Shaping a minibinder against a TfoX/Sxy family protein

The starting design was a 67-residue minibinder that laid its helix and part of its sheet against a TfoX/Sxy family protein from Actinomycetes. Every structure and binding effect described here was computed, not measured.

Target sequence: MATREEDVDHIRDQLAPLPVAVRRMFGGHALYLDGRVLGFVTDGVLCLKITSFNDPRLTEDLKGEAYTGSRQYWRITGDMWEDREWLQHVVGETAARVPTRAEGKRVVRGRSQRRR

Starting binder: QETFLELTPFNGYDEKAGRVARKFSTKIIYGDSVRSFETVSEKDPELALELALDLYPNAKQIYIEIN

Structure prediction before any mutation:
């Protein structure tokens, strides 16, 4: 029985030597490459961002939410991520089309008061 | 469509809390729905904000509140 951490570790191994970073948040894991959020691993599914990149194996039936109410992602299952060359290709092409995470997503809105 | 971002400041006001794990909640308002997450993390809540925006790009408002 695979745990969430085991899935994440395996996916990172499949993507090596691509330097994918992982961050825990919202009960799952966000995946990054070169400061770009690529998607999430949650509930045994790799949810990869949908971009202008097309691939014959990324079909409409794979589109779904990563979290309730979220945008749609490519929901990639374990049988698909076992194809290392394909996975690295798709992830690499995705990363090339995602805007760089601006360190300055600096939309800071001050609150007029602090509450306890 | 505008997304309002509200973040409790961490700069000079809460510097003393620095590197310890903190409990915070993230509330996302999108359409006429609300999604809430509770997080215990030593990471900056700006990470939660960044990820919420990626997940809910059409969010009308996102609140992050340190408890």
């Amino acid at each position: 029985m695979a745990t969430r951490e085991e899935d994440v570790d395996h996916i990172r191994d499949q993507l090596a030597p691509l330097p994918v970073a992982v961050r825990r948040m919202f009960g799952g894991h966000a995946l990054y490459l070169d400061g770009r959020v690529l998607g999430f691993v949650t509930d045994g599914v790799l949810c990869l961002k949908i971009t202008s990149f097309n691939d014959p194996r990324l079909t409409e039936d794979l589109k779904g939410e990563a979290y309730t109410g979220s945008r749609q992602y490519w929901r990639i299952t374990g049988d698909m991520w076992e194809d290392r060359e394909w996975l690295q290709h798709v992830v690499g092409e995705t990363a090339a089309r995602v805007p760089t995470r601006a360190e300055g997503k600096r939309v800071v809105r001050g609150r007029s008061q602090r509450r306890r | 469509q505008e997304t309002f971002l509200e973040l409790t400041p961490f700069n000079g006001y809460d510097e003393k809390a620095g590197r310890v794990a903190r409990k915070f909640s993230t509330k996302i308002i999108y359409g006429d729905s609300v999604r809430s997450f509770e997080t215990v993390s030593e990471k900056d809540p700006e990470l939660a904000l960044e990820l919420a925006l990626d997940l809910y790009p059409n969010a009308k408002q996102i609140y992050i509140e340190i408890n």

The binder's helix supplied the hydrophobic core of the interface, with L51 and L55 covering a patch around target M25, F26, V37 and F40. Binder F24, T26, F37 and T39 closed in on M25 and F26 from the sheet. Nearby, binder Y30 and Y56 met the target loop running from Y67 to R71, while binder D54, E50 and E6 formed salt bridges with target K49, R101 and R111, respectively. This was the first baseline, the best design so far, on which mutations were made and judged.

The first design combined F37->Y and D44->E. In the binder's third strand, F37 lay against target F26 and Y67, while D44, in the helix, had no lasting partner. Carrying both mutations, the binder was predicted to interact more weakly than the baseline. No reliable pose emerged, so neither the added hydroxyl nor the longer acid could be blamed.

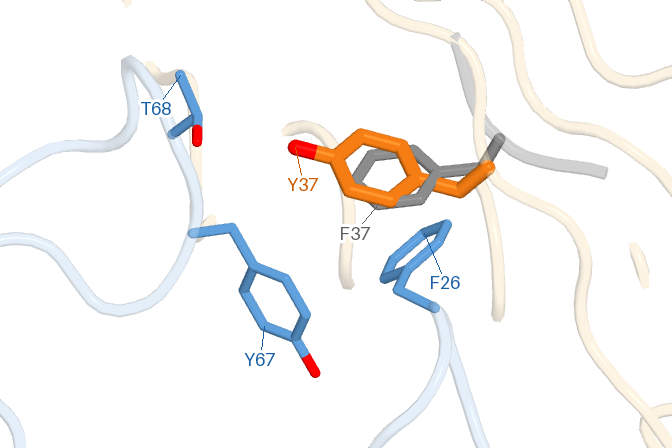
Binder F37->Y is shown near target F26, Y67 and T68, with the old side chain gray, the new one orange and target residues blue. Throughout, dashed lines are the polar contacts of just the one model drawn; the text counts only contacts that most of the models share.

The mutation L51->Y changed the helix residue nestled among target M25, F26, A30, V37 and F40. Modelling suggested that it hindered recognition of the target. The binder could not be placed with confidence, perhaps because a rigid, polar-tipped ring fitted poorly in that hydrophobic hollow.

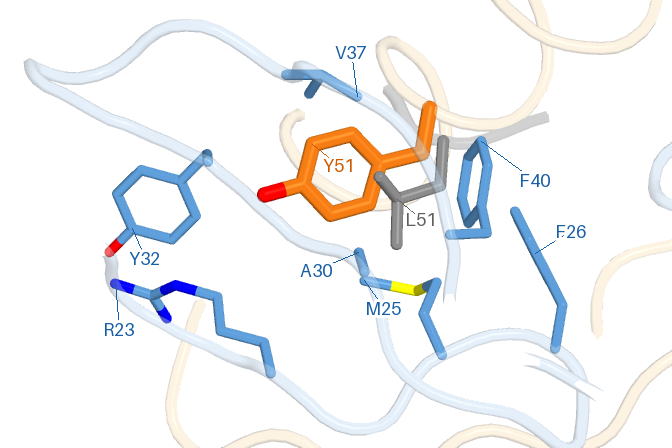
Binder L51->Y is shown with target M25, F26, A30, V37 and F40.

Next came T39->V and Y56->F. Binder T39, in the third strand, touched target M25, and loop residue Y56 rested on target G69 and S70 while hydrogen bonding to the T68 backbone. Under these mutations, predicted binding was worse, and the pose was uncertain. Phenylalanine lacks the hydroxyl for that bond, a plausible cost, although the valine may also have mattered.

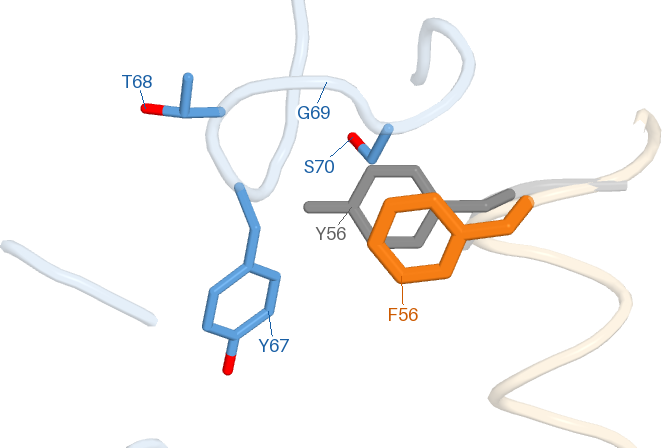
Binder Y56->F is shown beside target Y67, T68, G69 and S70.

In the first strand, F4->K and E6->D replaced a ring that grazed target R109 and an acid paired with target R111. Within the binder, these changes did not appreciably alter computed affinity, and they were not kept. The pose shifted, neither new residue held a contact, and binder E65 also lost its salt bridge to R111. These peripheral charge pairs probably contributed little.

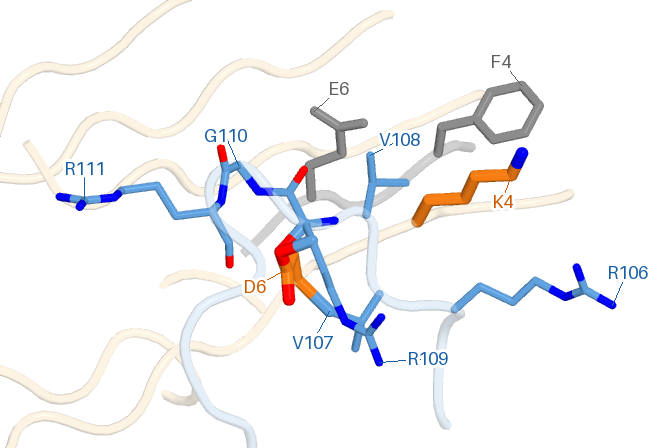
Binder F4->K and E6->D are shown with the target stretch from R106 to R111.

The mutation L55->D altered a helix residue that contacted target F26, F40, Y67, S70 and Y73 and shared a backbone hydrogen bond with R71. It was worth a look because it severely impaired predicted binding. No dependable pose remained. A short carboxylate would likely give up the hydrophobic packing and pay heavily for shedding water among aromatic rings.

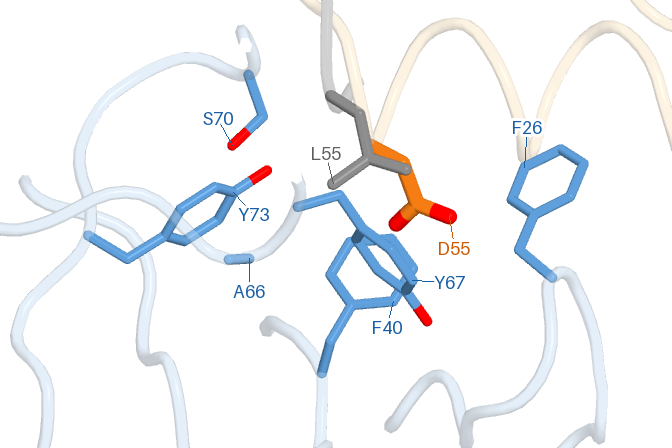
Binder L55->D, laid onto the earlier pose, is shown with target F26, F40, Y67 and Y73.

Another design paired F37->Y, at the ring touching target F26 and Y67, with P45->F, at a helix position without a steady contact. With these, the binder formed a far stronger predicted interaction and became the baseline. The pose shifted, and Y37 now lay on target M25 and F26. Binder I28 and R35 gained contact with target F26, and binder Y30 with target T68, while binder T39 left M25 and binder L55 left F26 and F40. F45 found no partner, so any effect was probably indirect, perhaps from relieving the helix of a proline. Since F37->Y had fared worse alongside D44->E, the gain could be assigned only to the pair.

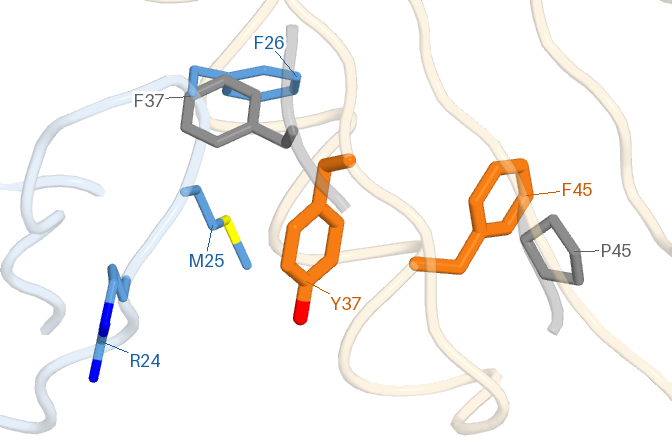
Binder F37->Y and P45->F are shown with target R24, M25 and F26, the old binder laid onto the new pose.

On this baseline came S36->K and K43->E. Strand residue S36 only brushed target F26, and helix residue K43 sat near the like charge of target R23. The model suggested that the pair greatly hindered recognition. K36 leaned on target F26 and Y67, and E43 held no contact. Binder E38 reached the target, but R35 lost F26 and Y67, and Y37 lost M25. This rearrangement of the third strand may have outweighed any relief of repulsion.

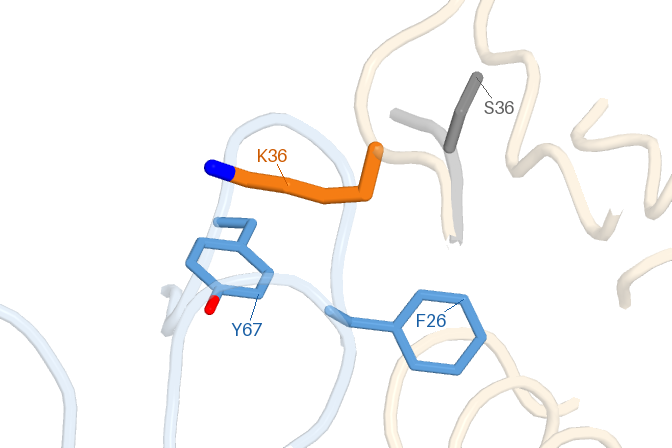
Binder S36->K is shown with target F26 and Y67, the old binder laid onto the new pose.

The mutation I62->T lay in the fourth strand, where isoleucine made no lasting contact with the target. Under it, predicted binding was far better, and it joined Y37 and F45 in the baseline. Threonine made no steady contact either, so the contacts did not explain the gain. An effect on the binder's own sheet was one possibility.

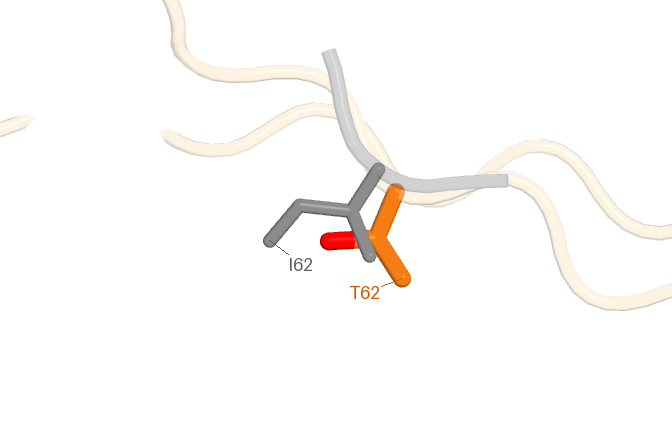
Binder I62->T is shown, with no target residue close enough to draw.

The next design carried L51->M and L55->I. Binder L51 still filled its hollow, while L55 now touched target S70 and Y73 and made backbone hydrogen bonds with R71 and Y73. The changes left expected affinity about the same, and the baseline stood. M51 kept the leucine's contacts and added target G39, I55 kept the backbone bonds but packed against target F40 instead, and binder L47 lost target R23. Both sites seemed to accept nonpolar side chains of similar size.

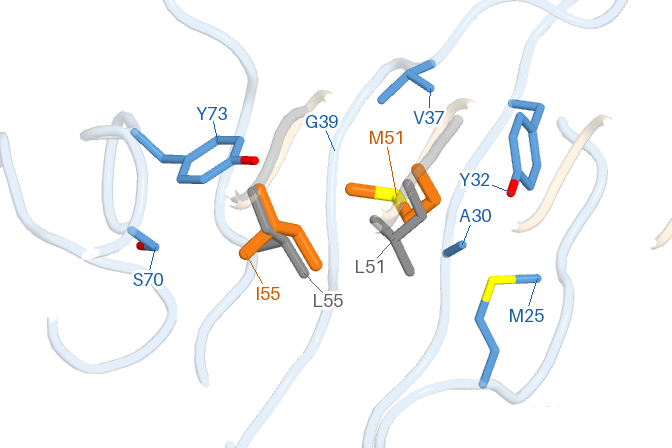
Binder L51->M and L55->I are shown with target M25, A30, V37, G39, S70 and Y73.

Y30->N and E46->Y replaced a second-strand ring lying on target T68 and G69 and a helix acid paired with target R101. The pair deserved attention because it impaired modelled binding. N30 hydrogen bonded to the target T68 backbone, and Y46 had no stable partner. The new bond apparently did not repay the loss of ring packing, the salt bridge, or both.

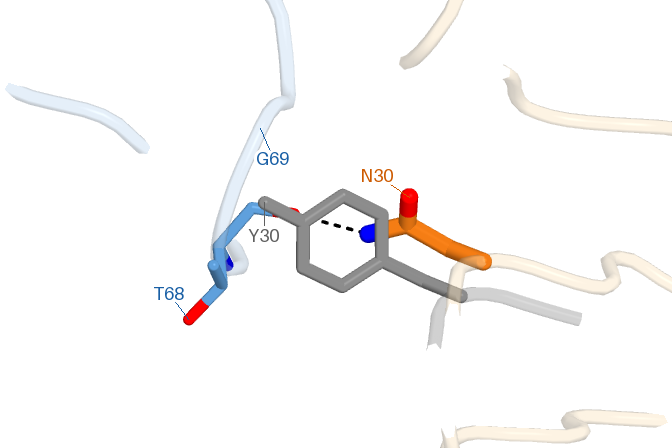
Binder Y30->N is shown beside target T68 and G69.

D54->S shortened a helix residue that touched target V37, formed salt bridges with K49 and R71, and hydrogen bonded to R71 and Y73. Carrying serine, the binder roughly matched the baseline in predicted binding, and aspartate was retained. The hydrogen bonds survived without the salt bridges, and binder E50 settled against target R36 and V37 as binder L51 left V37. The charge therefore looked dispensable, possibly because a neighbor compensated.

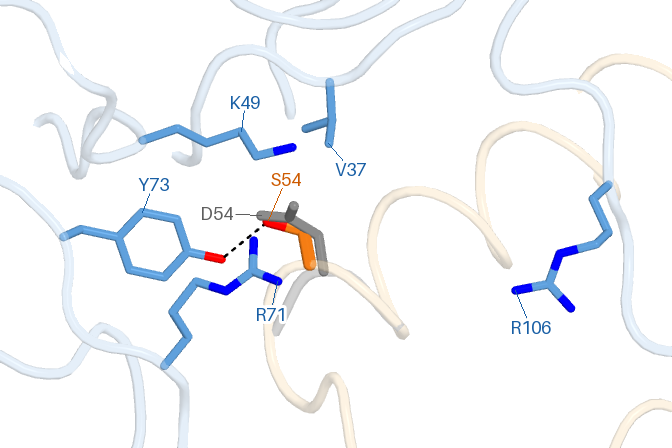
Binder D54->S is shown with target V37, K49, R71 and Y73.

R35->Y and L55->E changed a third-strand residue lying across target F26 and Y67 and the leucine beside target S70 and Y73. Modelling suggested that they sharply hindered recognition. Y35 kept its packing and added hydrogen bonds to target T68, and E55 contacted target F40, S70 and Y73, but binder L47 and D54 lost some contacts. As with L55->D, an acid among aromatic rings was a likely penalty, though the tyrosine could not be cleared.

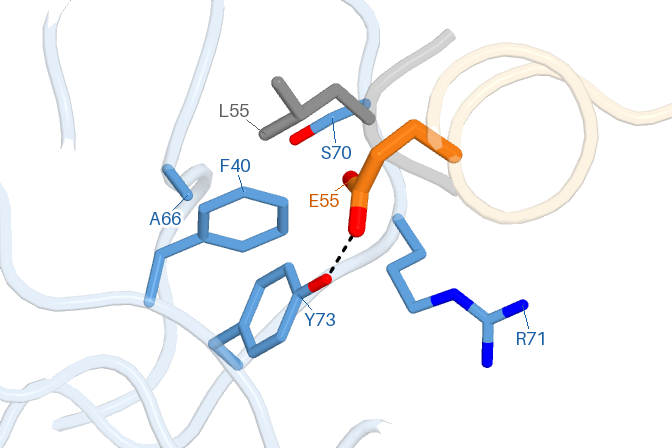
Binder L55->E is shown with target F40, S70, R71 and Y73.

Y37->T replaced the ring covering target M25 and F26. Within the binder, this change greatly decreased computed affinity. T37 scarcely reached F26, and binder R35 and A48 lost hold of it, although binder S36 and E38 gained contacts. A large ring here probably both covered the hydrophobic patch and kept its neighbors seated.

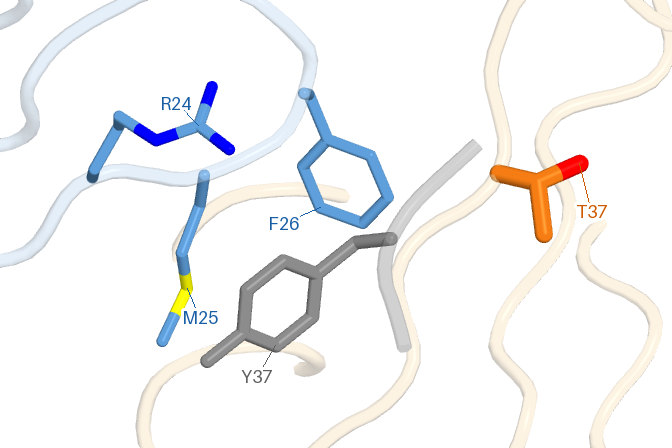
Binder Y37->T is shown with target R24, M25 and F26.

Y30->S and Y37->E together replaced the ring on target T68 and G69 and the ring on target M25 and F26. They merited a look because they badly impaired predicted binding. Neither new side chain held a contact, and binder R35 and L47 lost packing even as E38 engaged the target. Small or charged residues seemed poor substitutes for these broad aromatic faces.

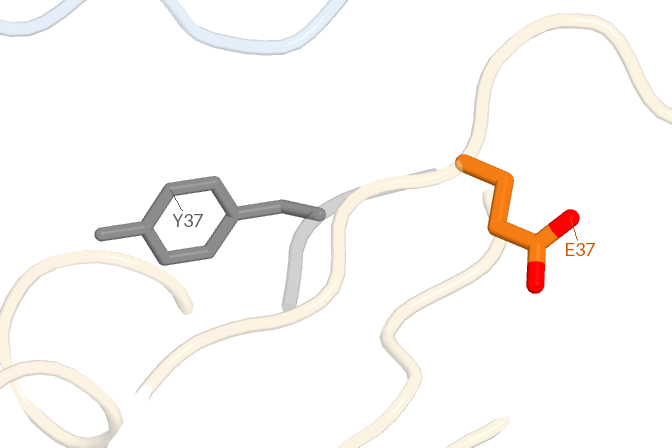
Binder Y37->E is shown with the old binder laid onto the new pose and no target residue close enough to draw.

R35->F and D54->E changed the arginine on target F26 and Y67 and the aspartate paired with target K49 and R71. With both, the binder's predicted interaction was far weaker than the baseline's. Yet F35 kept the packing and E54 the salt bridges, with only modest changes nearby, including lost backbone hydrogen bonds to target R71 and Y73. The contacts did not readily explain so large a drop.

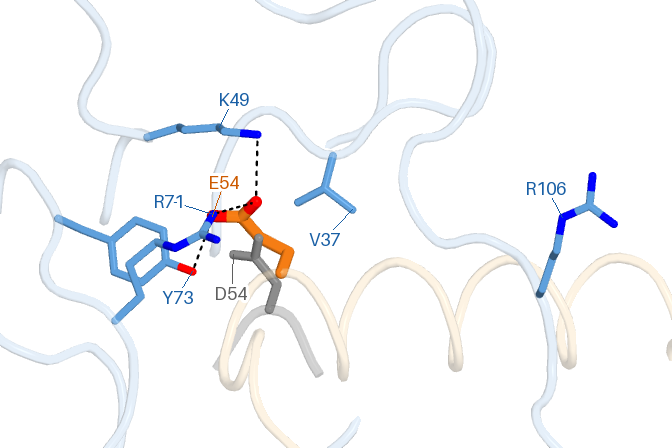
Binder D54->E is shown with target V37, K49, R71 and Y73.

Y30->F and L47->M altered the ring on target T68 and G69 and a helix leucine against target R23, Y32 and G35. The model suggested that recognition was essentially unaffected, and the baseline stayed. F30 kept the same partners, while M47 kept R23 and Y32 but not G35. The hydroxyl at binder position 30 thus appeared unnecessary.

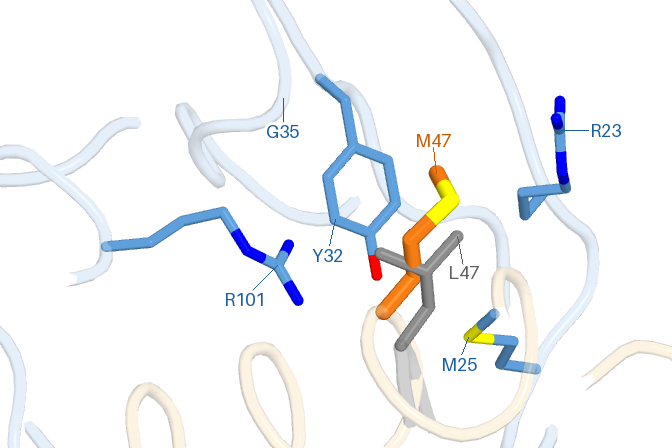
Binder L47->M is shown with target R23, M25, Y32 and G35.

I28->T and Y30->N both lay in the second strand, where I28 touched target F26 and Y30 covered target T68 and G69. Under these mutations, predicted binding was far worse. T28 still touched F26, and N30 hydrogen bonded to the T68 backbone, while binder Y56 lost its own bond there. Reduced nonpolar surface and the displaced bond were plausible causes, but the two mutations were not separated.

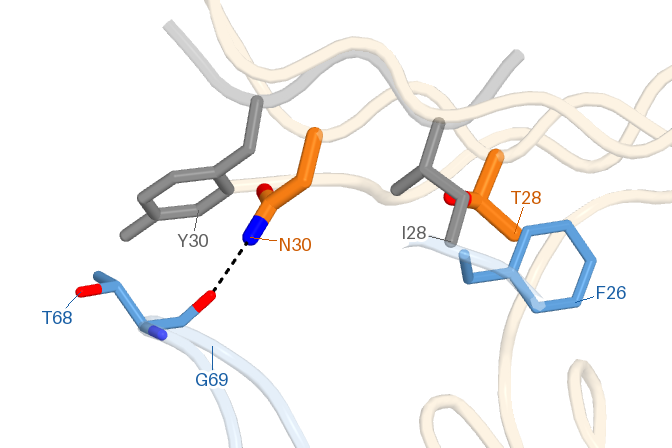
Binder I28->T and Y30->N are shown with target F26, T68 and G69.

The best design overall carried F37->Y, P45->F and I62->T. Its interface was modelled with confidence, and it was predicted to bind far better than the start.

Final binder: QETFLELTPFNGYDEKAGRVARKFSTKIIYGDSVRSYETVSEKDFELALELALDLYPNAKQTYIEIN

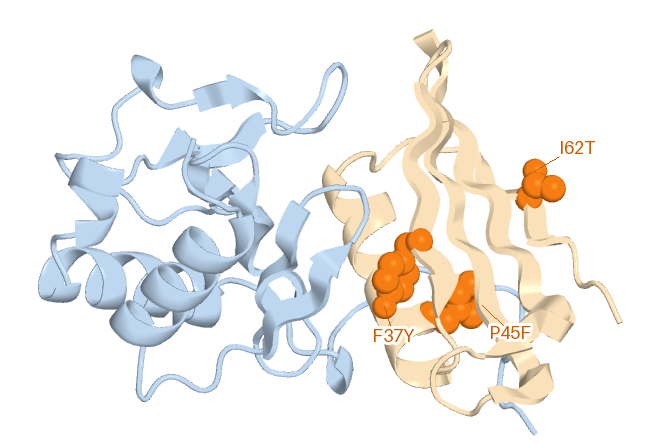
The final complex is shown with the target pale blue, the binder pale orange and side chains that differ from the start as orange spheres.

The predictions favored a binder that covered target M25, F26 and their hydrophobic neighbors, using an aromatic ring at binder position 37 and medium-sized nonpolar side chains at 51 and 55. Along the target loop from Y67 to R71, they favored a ring at binder position 30, tyrosine at 56 and arginine at 35, with isoleucine nearby at 28, although this evidence came from paired mutations. Binder position 54 accepted aspartate or serine, both short and able to hydrogen bond. Binder F45 and T62 were worth keeping despite making no steady target contact. The clearest things to avoid were an acid at 55, tyrosine at 51 and a small polar residue at 37.